# Nanobody mutations at the ClpS interface

The target is Clp protease ClpS from a Lentimicrobiaceae bacterium.

Target sequence: MGTKEKTSVTPEVVEKEADLKNLILYNDDYNTFDFIIDSLVEVCGHDHNQAENCAIIAHHKGKCHIKKGNMDVIRPIYVEMTNRQITVEIV

Starting nanobody, numbered sequentially along the chain: QVQLQESGGGLVQAGGSLRLSCAASGRTFSIYIVGWFRQAPGKEREFVATVLVSRDTIVYADFVKGRFTLSRDNAKNMVYLQMNSLKPEDTAVYYCGALSPNRDSFGASEFDYWGQGTQVTVSS

This is the structural model for those sequences.
Amino acid sequence: MGTKEKTSVTPEVVEKEADLKNLILYNDDYNTFDFIIDSLVEVCGHDHNQAENCAIIAHHKGKCHIKKGNMDVIRPIYVEMTNRQITVEIV
Amino acid sequence: QVQLQESGGGLVQAGGSLRLSCAASGRTFSIYIVGWFRQAPGKEREFVATVLVSRDTIVYADFVKGRFTLSRDNAKNMVYLQMNSLKPEDTAVYYCGALSPNRDSFGASEFDYWGQGTQVTVSS
């Protein structure tokens, strides 16, 4: 509850926990490390250290969780990462 | 605290154009990350056009790419959505939403602020 959930006739009542999605970055062999890091900063809002850690994790473990949020937040990010030919999945 | 107010909605014939405006107030010099969303009756809210964290990248939903253009006037704290070639399927309430860059360094899980919406109705 709080000031962030105001507005109108409450188009949706409760979405924080039930509607949260996760965005997963997958390793790929085409994008450079720097390009992935720059994209995580520019598109997902990571600071540089977080982005570097996620890129390393995706490289070594195959995937890394990079963002959590409702679909208003996640979908535009997913679309832009996909436009950059970076492999991501919404789960 | 930021307040958002949409304007520019209305009734237009298919093929027509409208320009939506989102005015942000609240005495901030920083540029907020903003997006346009829409909700038709009986449907979930969906993004239309969003400025991403870098503020140089604008993403459009697939259904509107090429017909709509998001632009900003940072000096006036205004964000615009130029909608051309409108279709009846574009009929919805259009909202602007914003993320404050001061919160958790872009780790926010939802938009912080929403306007009240402006109705767009496209007749056949």

All structures and binding changes here come from a computer model's assessment of predicted interfaces, with nothing measured.

## CDR2 at target P76

The first variant changes T to V at position 50, where the binder's threonine rests against target P76. Predicted binding is improved. The pose shifts: V50 stays on P76 and binder V59 joins it, while binder F106 loses a backbone hydrogen bond to target K67. Replacing a hydroxyl with a methyl probably suits the nonpolar proline ring without adding much bulk. This variant becomes the running best.

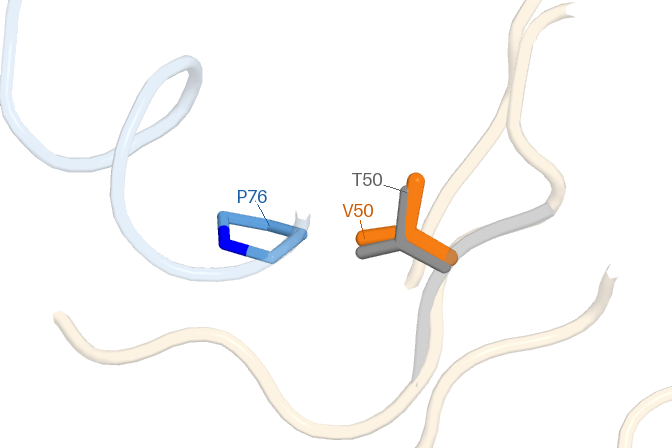
T to V at position 50 beside target P76, with the old side chain gray, the new one orange and target residues blue. Throughout, dashed lines are the polar contacts of just the one model drawn; the text follows the consensus of the predictions, so the two can differ.

## CDR3 around target N70 and K67

Next is E to W at position 110, whose glutamate only grazes target N70 and V73. The mutation is predicted to be very harmful, and the model cannot place the binder reliably. The large indole may not fit here. The running best keeps E110.

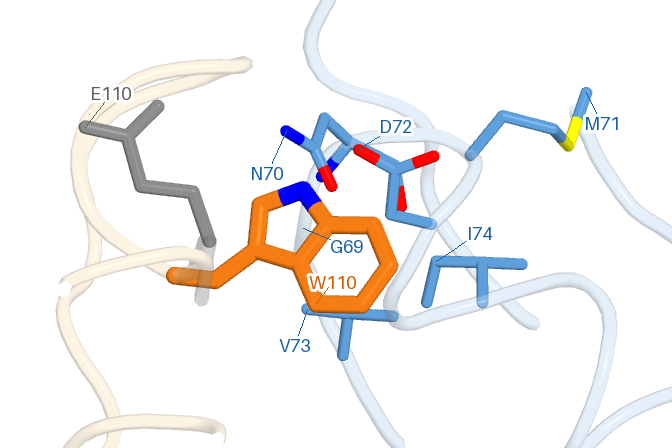
E to W at position 110, overlaid on the earlier pose, with target G69 through I74.

Binder S109 forms a backbone-to-backbone hydrogen bond with target N70. With S to T at position 109, predicted binding is essentially unchanged. Threonine keeps that bond and touches target G69, while binder F106 leaves target Q50. A main-chain bond can plausibly survive such a modest side-chain swap. Serine stays.

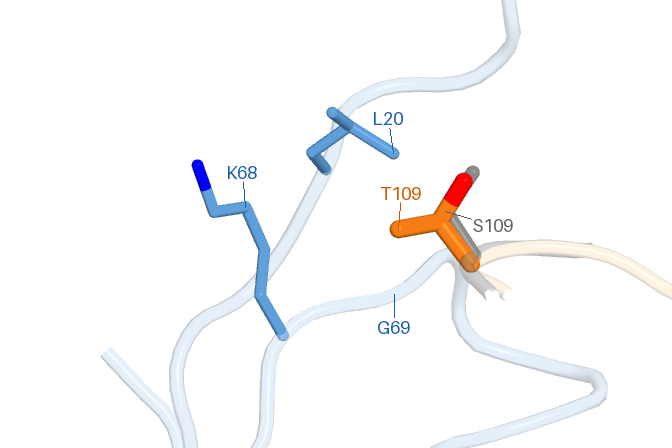
S to T at position 109, with target L20, K68 and G69.

S to G at position 109 strips the side chain from that same N70 partner. This variant comes out behind in the prediction and is dropped. The N70 bond survives, but the pose moves: binder Y32 reaches target V43 and G45, and binder R103 hydrogen-bonds to target Q50 as F106 loses it. Glycine's flexibility may loosen the loop more than these contacts can repay.

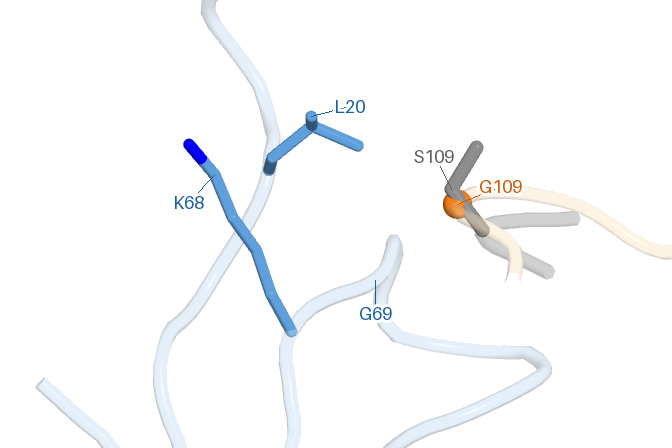
S to G at position 109, with target L20, K68 and G69.

Further back in CDR3, S to P at position 105 replaces a serine that brushes target G45 and K67. Predicted binding is greatly reduced, so the mutation is discarded. No trustworthy pose emerges. Proline restricts the backbone and removes its amide hydrogen, which could distort the loop even from a lightly contacting position.

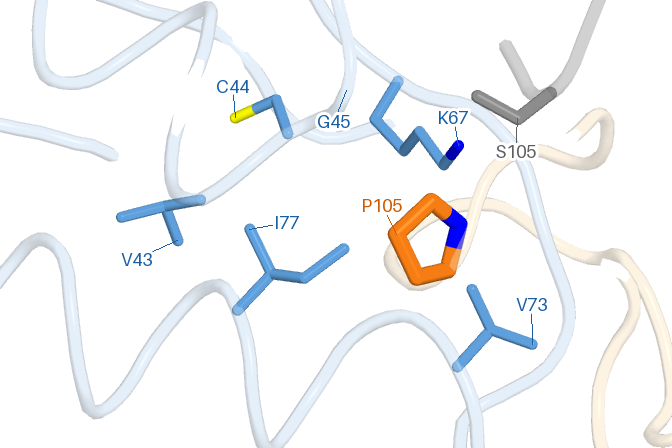
S to P at position 105, overlaid on the earlier pose, with target V43, G45, K67 and V73.

## CDR2 at target V43 and E80

Binder L52 lies against target V43 and E80. The variant with L to T at position 52 comes out far behind in the prediction, with no dependable binding pose. Shorter, more polar threonine probably cannot cover the valine and the glutamate's aliphatic stem as leucine does. L52 is retained.

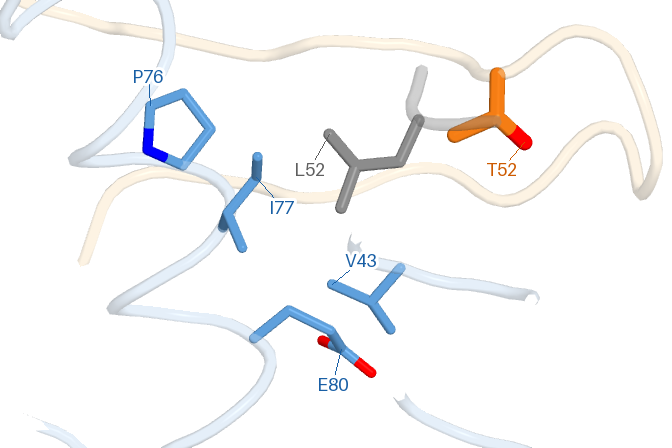
L to T at position 52, overlaid on the earlier pose, with target V43, P76, I77 and E80.

## CDR3 along the target surface

F to Y at position 111 adds a hydroxyl to a binder ring that sits on target D72 and V73. Predicted binding is reduced. Both contacts persist, and binder F106 even regains its backbone bond to target K67, so the contacts don't explain the loss. Burying a polar group may be costly here. Phenylalanine stays.

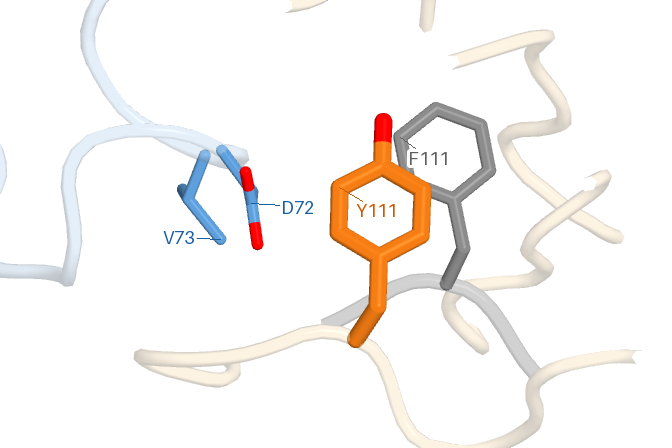
F to Y at position 111, with target D72 and V73.

S to M at position 109 puts a long side chain on the residue bonded to target N70's backbone. The change is predicted to be harmful and is not kept. Yet methionine preserves that bond, adds another to target K68's backbone, and touches target K67 and V73. Binder A108 and E110 also settle against target K68 and N70, respectively. These gains leave the setback unexplained.

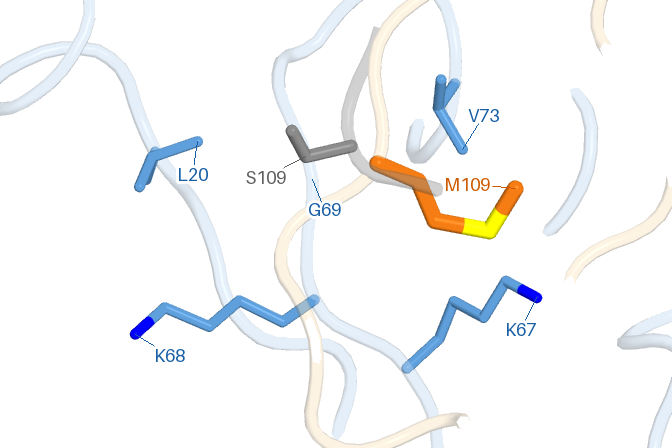
S to M at position 109, with target L20, K67, K68, G69 and V73.

Binder F106 leans on target Q50 in the running best. F to T at position 106 is predicted to be harmless, though no gain. Threonine makes no consistent target contact, suggesting that the ring contributes little. The running best stands.

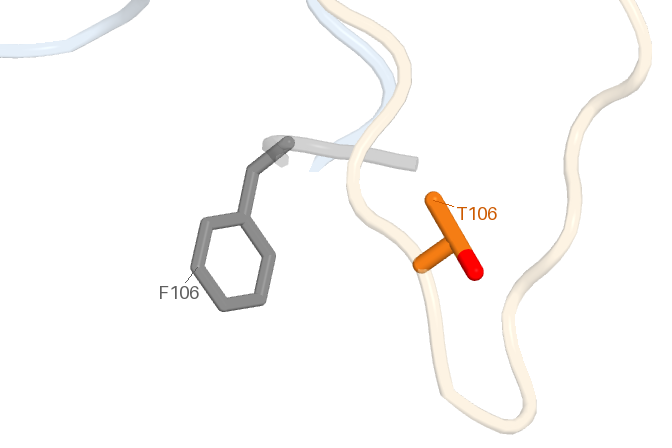
F to T at position 106, with the old binder overlaid on the new pose and no target residue near enough to draw.

S to H at position 109 places a ring on the serine that bonds to target N70's backbone. Predicted binding is about the same, and serine remains. Histidine makes the same contacts as methionine: the K68 and N70 backbones, plus K67 and V73. Since their outcomes differ, those contacts alone cannot tell you which side chain is preferred.

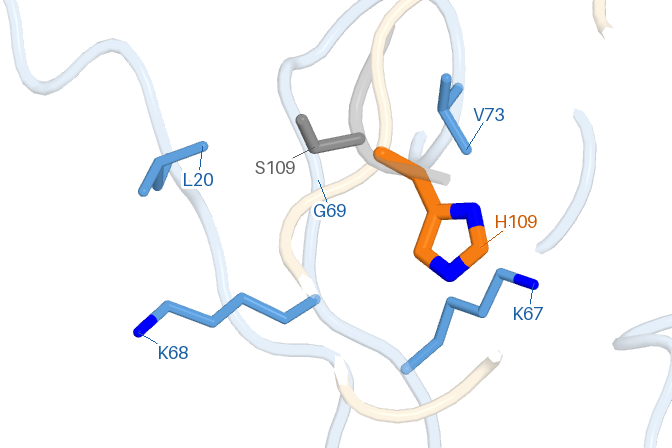
S to H at position 109, with target L20, K67, K68, G69 and V73.

## CDR2 at target P76, revisited

V to L at position 50 enlarges the binder side chain resting on target P76. The variant comes out far behind in the prediction and yields no convincing pose. Taken with the threonine result, this suggests a tight space that wants a nonpolar group of valine's size. V50 carries on.

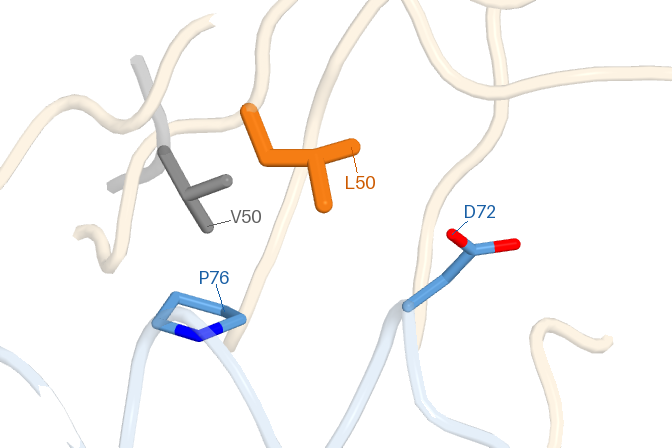
V to L at position 50, with target D72 and P76.

## CDR3 at positions 110 and 106

E to D at position 110 shortens the glutamate that skims target N70 and V73 while keeping its charge. Predicted binding is reduced, so glutamate stays. Aspartate hydrogen-bonds to N70, and binder F106 loses target Q50. Neither change clearly accounts for the result, though drawing the charge closer to the backbone might unsettle the loop.

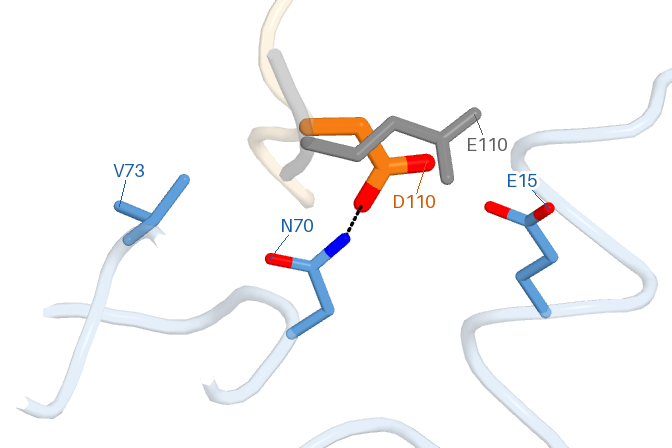
E to D at position 110, with target E15, N70 and V73.

With F to L at position 106, the ring touching target Q50 gives way to an aliphatic side chain. Predicted binding is effectively unchanged, and the mutation is not adopted. Like threonine, leucine finds no lasting target contact, which again suggests that this position carries little of the interface.

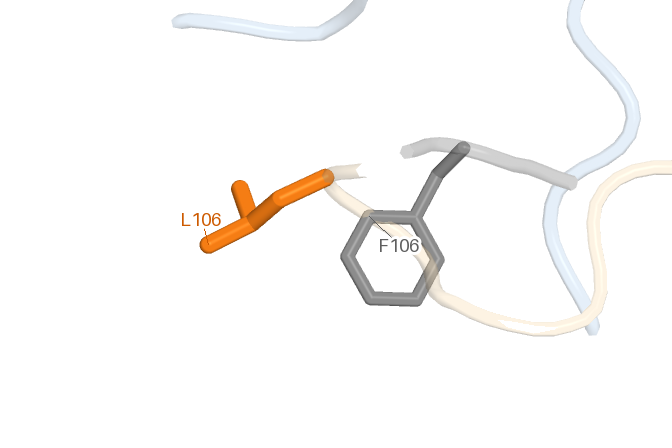
F to L at position 106, with the old binder overlaid on the new pose and no target residue near enough to draw.

## CDR2 along target E42 to G45

Binder S54 shares a backbone hydrogen bond with target E42. S to A at position 54 is predicted to be neutral. Alanine rests against E42 without that bond, while binder R55 gains a salt bridge to E42, perhaps an even trade. The running best keeps serine.

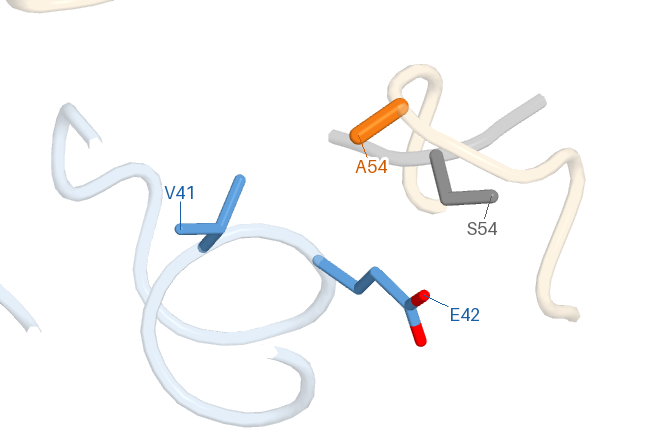
S to A at position 54, with target V41 and E42.

Next door, V to Y at position 53 replaces a valine that contacts target G45. This variant comes out ahead in the prediction. Tyrosine spreads over target V43, C44, G45 and K67, hydrogen-bonds to K67, and makes a backbone bond with E42, while binder F106 lets go of target Q50. The ring probably covers surface that valine cannot reach, with a polar tip suited to the lysine. The running best now carries V50 and Y53.

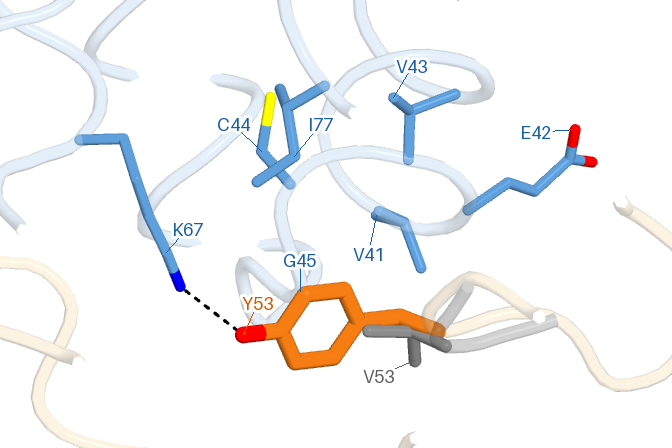
V to Y at position 53, with target E42, V43, C44, G45 and K67.

## CDR3 at target D72 and V73

F to K at position 111 puts a positive charge in place of the ring lying on target D72 and V73. Predicted binding is sharply reduced, and the mutation is rejected. Despite the nearby aspartate, lysine holds no stable target contact. The pose shifts, bringing binder L99 onto D72 and V73 and binder D112 into a hydrogen bond with target N70. Meanwhile, binder A108 loses target L20, and S109 loses its backbone bonds to target K68 and N70. The nonpolar ring likely anchors this stretch of CDR3.

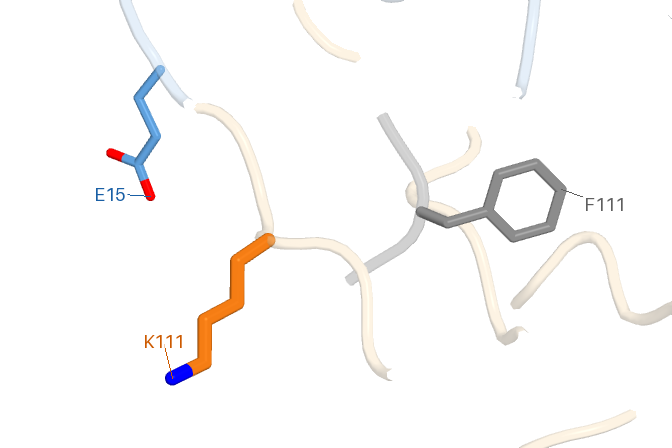
F to K at position 111, with the old binder overlaid on the new pose and target E15 shown.

## The whole interface

The overall best combines T to V at position 50 with V to Y at position 53. It comes out far ahead of the starting nanobody in the prediction, with a confidently modelled interface.

Final sequence: QVQLQESGGGLVQAGGSLRLSCAASGRTFSIYIVGWFRQAPGKEREFVAVVLYSRDTIVYADFVKGRFTLSRDNAKNMVYLQMNSLKPEDTAVYYCGALSPNRDSFGASEFDYWGQGTQVTVSS

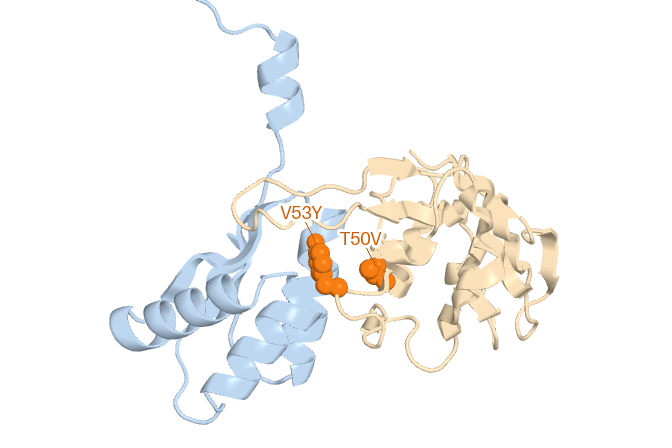
The final complex, with the target pale blue, the binder pale orange and the mutated side chains as orange spheres.

The predictions favor well-fitted nonpolar side chains against the target's helices: a compact valine at binder position 50 for P76, leucine at 52 for V43 and E80, and phenylalanine at 111 for D72 and V73. At 53 they favor tyrosine, spanning target V43 to G45 and hydrogen-bonding to K67.

Several unmutated binder residues complete the modelled interface. F47, T57 and V59 lie along target R75 to E80, while F37, W114 and a salt bridge from R45 engage target D72.

Binder position 109 supplies backbone bonds and accepts serine, threonine or histidine, but glycine and methionine are disfavored. Positions 54 and 106 tolerate the substitutions tried, while 110 prefers glutamate to aspartate or tryptophan. The predictions argue against extra bulk at 50, a short polar residue at 52, proline at 105, and a hydroxyl or positive charge at 111.